# Minibinder against a carbohydrate porin: single-change variants

The target is a carbohydrate porin from the Enterobacter cloacae complex; the sequence used may be only one domain of it. The site poses a mixed chemical problem. Target helices offer a greasy surface built from residues such as Leu8, Ile9, Leu13, Val43, Ala46 and Ile50. Beside them runs a strand, Arg29 to His35, with exposed backbone and several basic side chains. A binder has to cover the grease without stranding the polar groups.

The structures and outcomes here are computed, not measured: probable, but untested in the laboratory.

Target sequence: DCPTEEALIRSKLAGLAGVAGLEFNLMQRTLTVRHELPSLSPVEQALKAIGMQAVRMDQASAEQTTWIARPK

The starting design is a 93-residue minibinder. Its first strand pairs with the target strand, while its helices 1 and 3 lie against the target's nonpolar surface. It served as the first parent.

Starting design: SKEEQARFLMYIHRFAMEAVKRGLDIPNEVTVELPKSSREAEEIIDRLMREALGLVEKGENGDEEALKELANYNMAMAIQMIILATLEEMENQ

Predicted starting complex, target first:
């Protein structure tokens, strides 16, 4: 369990839109993420990290937005 | 698989967005387990998927507590997937 792991994880998460705070508790091995509201940004970054992207599916009604994951 | 994880993430993202649309009182914090390895991260993600899957039927029916819980699972899974990718990168160096 290396300080480099925490630093890298922190850098990846701190840059996400909508993330207002990060609290690592290494004694309990937890991470608390304070956010402004559920948003697409952490989801988009998660998909990007595994070589995928979120794509909006056009609906017959613009009132519904459906997002799917697809390979980049 | 990562593709399965990604598709499930986007599936439950719809419930998270519905909870926001309705103005439900969604907590501003999520606490996730910090895995020690990519293997442990995968196990945590699988557990989160199973737990969230147990809420999907209620979420599809518009149950507001389920929508709020699924919003939390959506955020937790996204965070864990980012952690998984980070640990895999470090382990493969």
């Amino acid at each position: 369990d290396c300080p480099t792991e925490e630093a890298l994880i922190r850098s990846k998460l701190a840059g996400l839109a909508g993330v207002a705070g990060l609290e690592f508790n290494l004694m309990q091995r937890t991470l608390t993420v304070r956010h402004e509201l559920p948003s697409l940004s952490p989801v988009e970054q998660a998909l990007k990290a595994i070589g995928m992207q979120a794509v909006r599916m056009d609906q017959a009604s613009a009132e519904q937005t459906t997002w799917i994951a697809r390979p980049k | 698989s990562k593709e399965e994880q990604a598709r499930f993430l986007m599936y439950i993202h719809r419930f998270a967005m519905e909870a926001v649309k309705r103005g439900l009182d969604i907590p501003n914090e999520v606490t996730v387990e910090l895995p020690k390895s990519s293997r442990e991260a995968e196990e945590i993600i699988d557990r989160l998927m199973r737990e969230a899957l147990g809420l999907v039927e209620k979420g599809e029916n518009g149950d507001e507590e389920a929508l709020k819980e699924l919003a939390n699972y959506n955020m937790a899974m996204a965070i864990q997937m980012i952690i998984l990718a980070t640990l895999e990168e470090m382990e493969n160096q």

## E64D

Against the parent, E64D likely tied on binding, so the parent stayed as it was. Residue 64 is on the binder's helix 3, and neither Glu64 nor Asp64 had a steady contact with the target. The change shortened an acidic side chain but kept its charge. With no contact made or lost there, a neutral prediction is unsurprising.

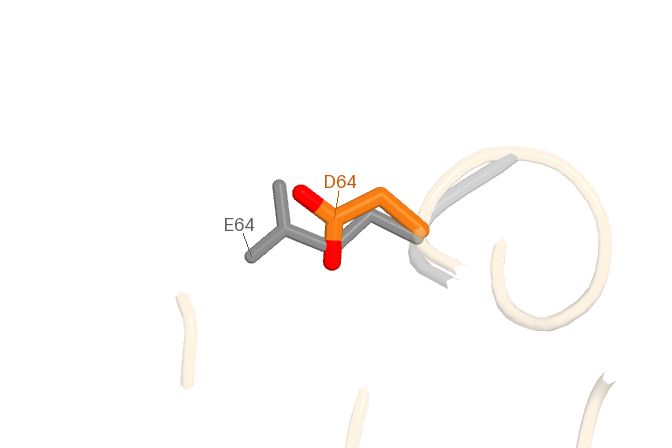
E64D on the binder, old side chain gray and new one orange, with no target residue (blue) close enough to be drawn. Throughout, dashed lines are the polar contacts of just the one model drawn; a bond that most other predictions lack is treated as absent in the text.

## V30I

Predicted affinity class for V30I: unaltered. The parent was kept. Val30 sits in the binder's strand 1, where its backbone exchanged hydrogen bonds with the backbone of target Val33. Ile30 kept that pairing. The new side chain is only slightly larger and equally nonpolar, which probably explains the small effect. Binder Met81 and Ile82 also picked up contacts with target Ile50 and Leu16, without a predicted gain.

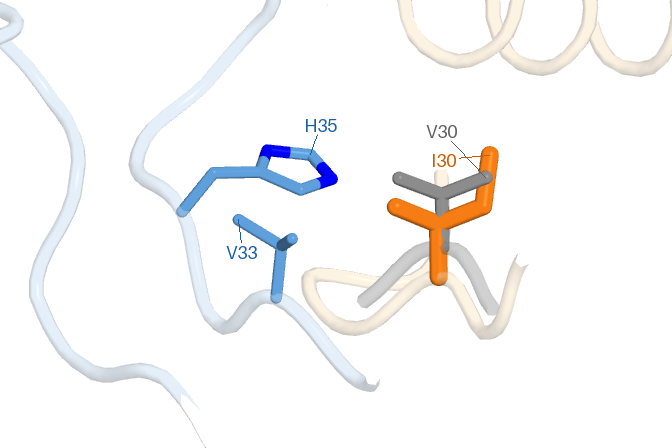
V30I beside target residues Val33 and His35.

## N28H

All told, the N28H variant was predicted to bind the target no differently, and the parent was not replaced. Asn28 is in the loop leading into strand 1, and its backbone paired with that of target His35. His28 preserved this pairing. Its side chain also hydrogen-bonded to the backbone of His35 and Glu36 and touched Glu36 and Leu37. The contacts alone would suggest a gain, so they do not explain the tie.

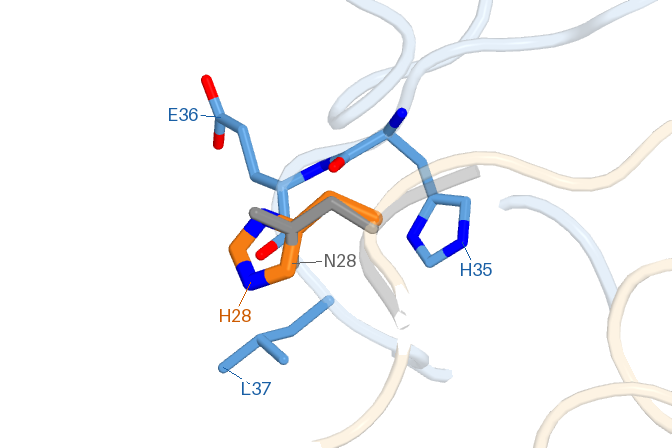
N28H beside target residues His35, Glu36 and Leu37.

## M90A

Versus the parent, M90A was predicted to bind equally well; the parent carried on unchanged. Met90, near the end of helix 3, lay against target Thr4, Glu5 and Leu8. Ala90 is much smaller and kept only a marginal contact with Leu8. The model also lost the salt bridge between binder Glu89 and target Lys12, and a backbone hydrogen bond from binder Pro27 to target His35. These losses did not register in the ranking, and the contacts do not say why.

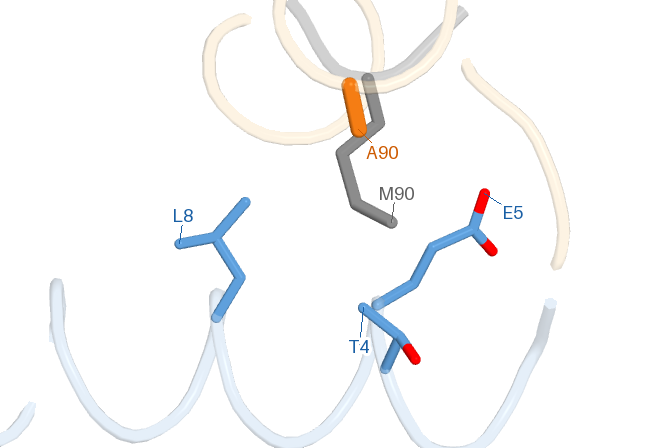
M90A beside target residues Thr4, Glu5 and Leu8.

## M81Y

Against the parent, M81Y likely tied on binding and was not carried forward. Met81 is on helix 3, facing target Ala46. Tyr81 held that contact and reached Ile50 as well. Elsewhere, binder Met10 gave up its contacts with target Val43 and Ile68, while binder Glu3 gained one with Met52. A plausible reading is that the larger aromatic ring was accommodated, but with its local gain offset by losses nearby.

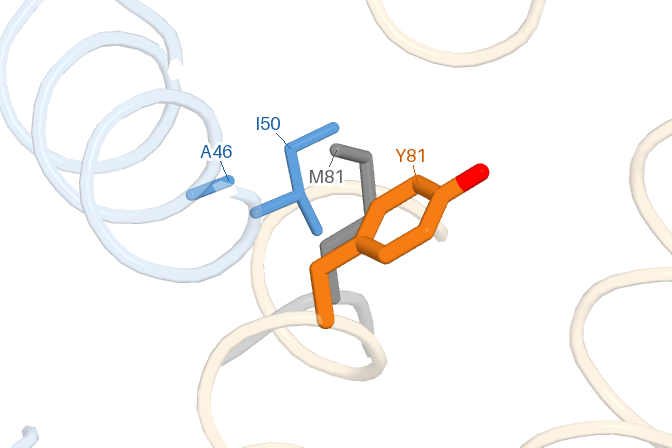
M81Y beside target residues Ala46 and Ile50.

## K36F

Predicted affinity class for K36F: unaltered, so the parent remained in place. Lys36 is in the loop after strand 1, with its side chain against target Arg29, a residue of like charge. Phe36 still touched Arg29 and added Cys2 and Leu26. Binder Glu40 also formed a salt bridge with Arg29, but the backbone hydrogen bond from binder Pro35 to Arg29 disappeared. Phenylalanine removed the like charge without supplying an opposite one, which may be why little changed.

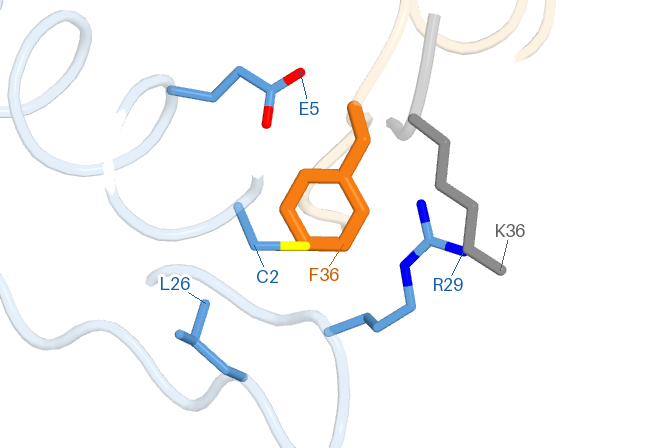
K36F beside target residues Cys2, Glu5, Leu26 and Arg29.

## N28S

All told, the N28S variant was predicted to bind the target no differently, leaving the parent in place. Here the loop asparagine was replaced by a smaller polar residue. Ser28 kept the backbone pairing with target His35, and no other contact shifted. As in N28H, that pairing survived the change of side chain, which probably accounts for the tolerance.

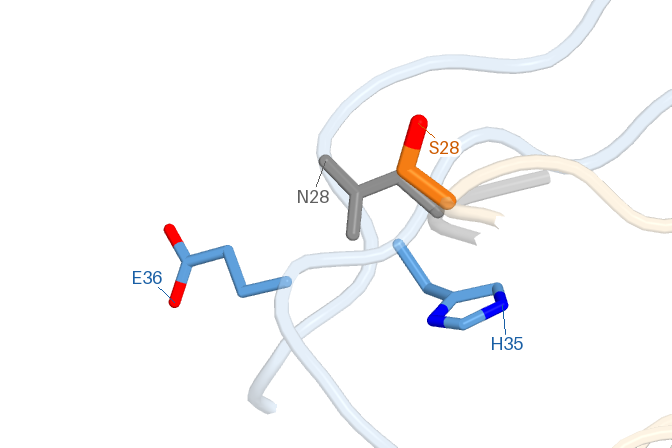
N28S beside target residues His35 and Glu36.

## L34I

Versus the parent, L34I was predicted to bind equally well, and the parent was retained. Leu34, just after strand 1, nestled among target Phe24, Arg29, Thr30 and Leu31 and made backbone hydrogen bonds with Arg29. Ile34 reproduced all of this. The two side chains are equally nonpolar and the same size, a likely reason for the tie. A few helix contacts were lost elsewhere, including that of binder Ile79 with target Leu13.

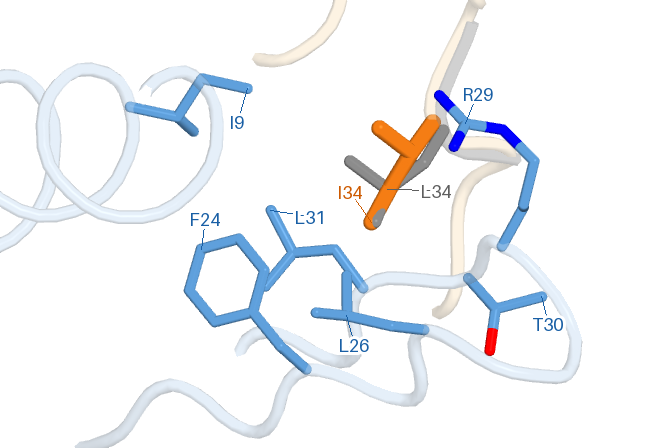
L34I beside target residues Ile9, Phe24, Leu26, Arg29, Thr30 and Leu31.

## I26V

Against the parent, I26V likely tied on binding; the parent stood. Ile26, in the loop before strand 1, touched target Pro38, and the slightly smaller Val26 did the same. Binder Met17 also came into contact with Pro38. Both versions offer proline a nonpolar partner, so the lost bulk probably mattered little.

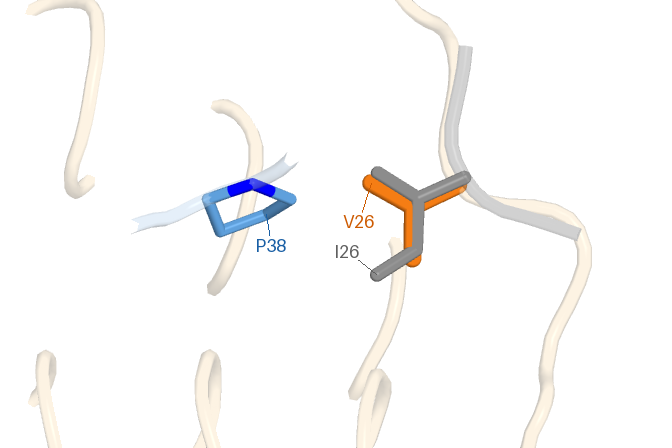
I26V beside target residue Pro38.

## A71M

Predicted affinity class for A71M: unaltered. The variant was set aside. Ala71, on helix 3, came only marginally near target Pro38. The much longer Met71 reached Leu37 instead. Meanwhile binder Ile26 lost its contact with Pro38, Ile79 lost Leu13, and the backbone hydrogen bond from Pro27 to target His35 was gone. The added nonpolar contact may simply have been paid for by those losses.

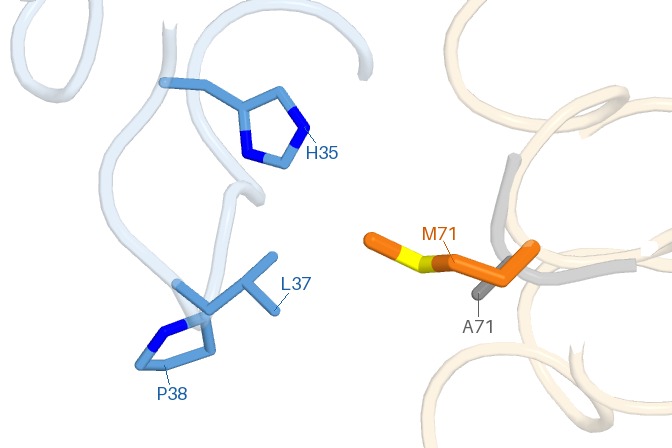
A71M beside target residues His35, Leu37 and Pro38.

## V32E

All told, the V32E variant was predicted to bind the target far more weakly, and the parent was kept. Val32 is in strand 1, where it lay against target Leu31 and paired with it backbone to backbone. For Glu32 the model did not settle on a trustworthy arrangement, so no new contacts can be described. The likely problem is a negative charge placed where a nonpolar side chain had faced leucine.

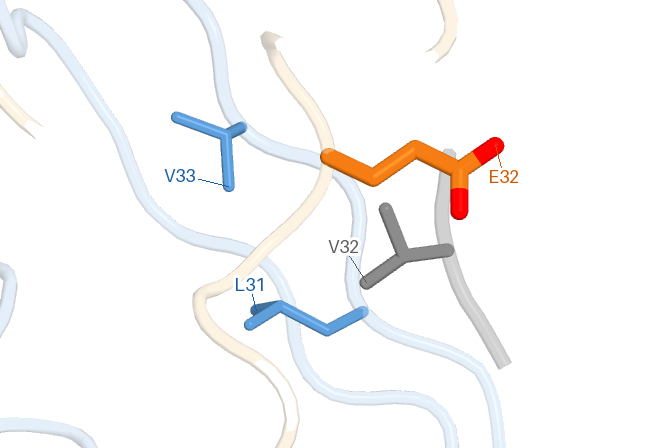
V32E, laid onto the earlier design's pose, beside target residues Leu31 and Val33.

## L34Y

Versus the parent, L34Y was predicted to bind equally well, and the parent did not change. Tyr34 kept the backbone hydrogen bonds with target Arg29 and the contacts with Phe24, Arg29 and Thr30. It exchanged Leu31 for Ile9 and Leu26. Like isoleucine, tyrosine can present a largely nonpolar surface here, which may be why this position tolerated such different shapes.

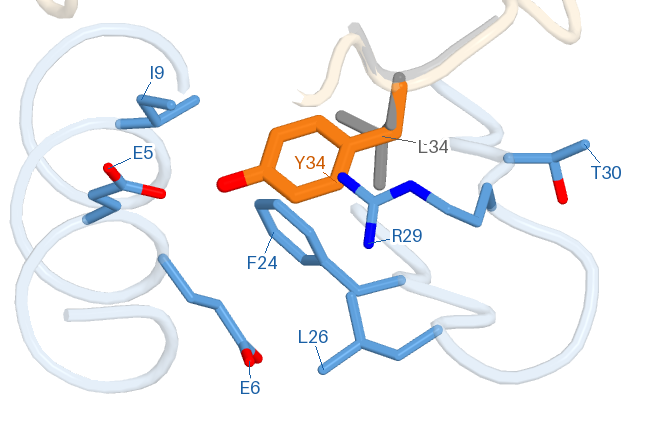
L34Y beside target residues Glu5, Glu6, Ile9, Phe24, Leu26, Arg29 and Thr30.

## I83V

Against the parent, I83V likely tied on binding, so the parent was left alone. Ile83, on helix 3, rested against target Ile9, and Val83 kept that contact. The change trimmed a little bulk and left the side chain nonpolar, a modest enough difference to fit the neutral prediction.

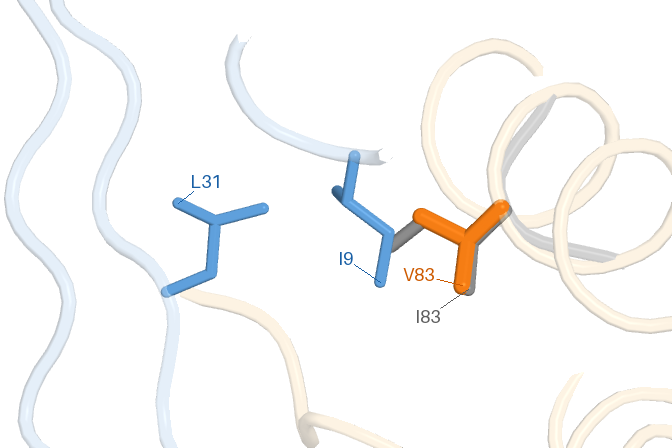
I83V beside target residues Ile9 and Leu31.

## K36E

Predicted affinity class for K36E: improved. This variant became the new parent. Lys36 had set one positive charge against another at target Arg29; Glu36 formed a salt bridge with Arg29 instead. That reversal of charge is the likeliest reason for the gain, and it fits the tie seen with uncharged Phe36. The acid also sat close to target Asp1, an unfavorable neighbor. Elsewhere, binder His13 gained Ser39 and Val43, while Met10 lost Ile68.

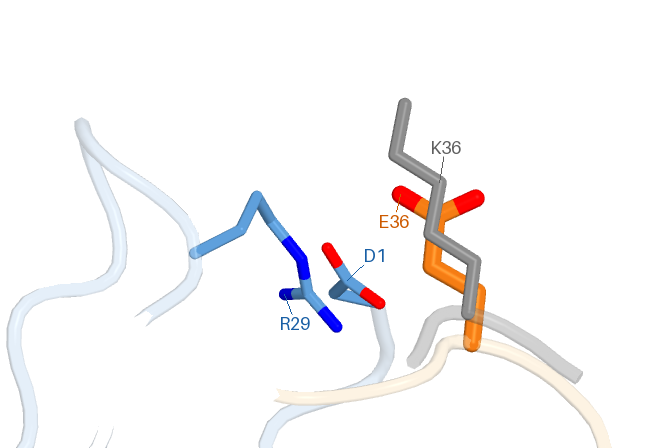
K36E beside target residues Asp1 and Arg29.

## M81L

All told, the M81L variant was predicted to bind the target more strongly than the K36E parent, and it became the parent in turn. In that background Met81 already touched target Ala46 and Ile50, and Leu81 touched the same two. The contacts therefore do not explain the improvement. Leucine's more compact, less flexible side chain may suit this nonpolar patch better, but that is only an inference.

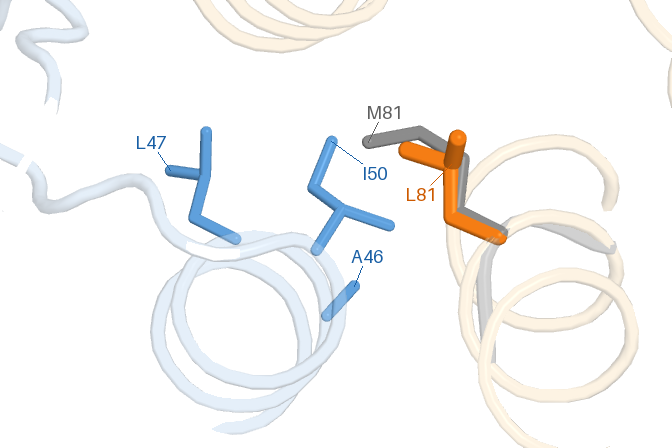
M81L beside target residues Ala46, Leu47 and Ile50.

## M75Q

Versus the parent, now carrying both K36E and M81L, M75Q was predicted to bind far worse and was dropped. Met75, on helix 3, lay against target His35. Gln75 lost that contact and only grazed Ser39 and Pro42. Binder His13 also let go of Ser39 and Val43. Replacing a nonpolar side chain with a polar amide probably cost favorable burial at this spot.

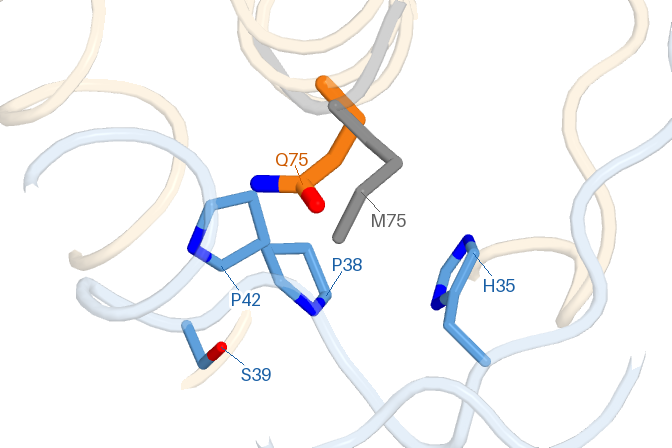
M75Q beside target residues His35, Pro38, Ser39 and Pro42.

## A85V

Against the parent, A85V likely lost on binding, and by a large margin; the parent stayed. Ala85, on helix 3, touched target Ala49. Val85 kept that contact and added Ile50, yet binder Ile83 lost Leu13 and Met90 lost Thr4. The extra bulk may have crowded a close helix contact, though the contact changes alone do not account for so large a drop.

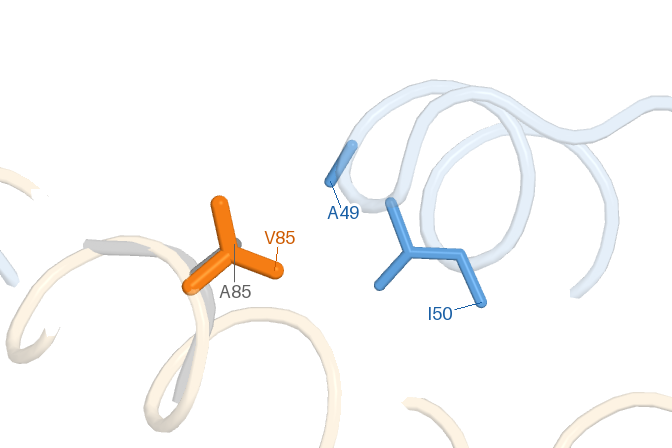
A85V beside target residues Ala49 and Ile50.

## The final design

The best design overall carries K36E and M81L, and it was predicted to bind far better than the starting design. Its modelled interface is confident.

Final design: SKEEQARFLMYIHRFAMEAVKRGLDIPNEVTVELPESSREAEEIIDRLMREALGLVEKGENGDEEALKELANYNMAMAIQLIILATLEEMENQ

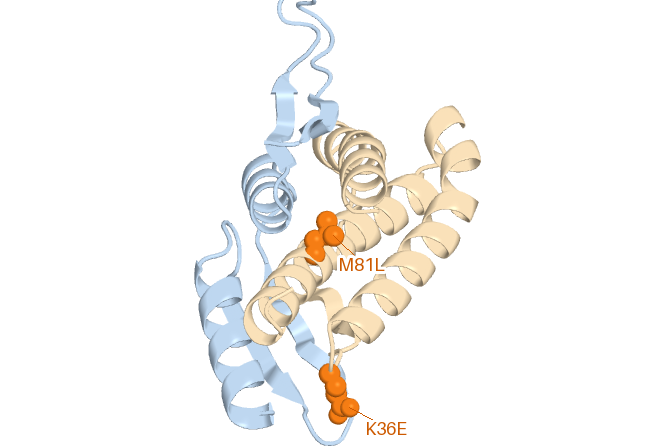
The whole final complex, target pale blue and binder pale orange, with the side chains that differ from the start as orange spheres.

## What this target wants from a binder

The predictions favor a binder strand that pairs with the target strand and nonpolar helices that cover the greasy surface beside it. At position 32, facing target Leu31, they favor a nonpolar side chain and warn against a negative charge. At 75, near His35, methionine is favored over polar glutamine. At 85, against Ala49, small alanine is favored over valine.

Position 36 favors an acid that can pair with target Arg29; lysine and phenylalanine both ranked lower. Position 81, over Ala46 and Ile50, favors leucine over methionine. Tyrosine only tied with methionine there, but in the earlier background, so it was never compared directly with leucine.

Other positions look forgiving. Residue 34 accepted leucine, isoleucine or tyrosine, and residue 28 accepted asparagine, histidine or serine while its backbone pairing held. Small nonpolar swaps at 26, 30 and 83 were also neutral, as was trimming Met90 to alanine. Contact counts are a poor guide on their own: several variants gained contacts without a predicted benefit, and A85V gained one while falling far behind.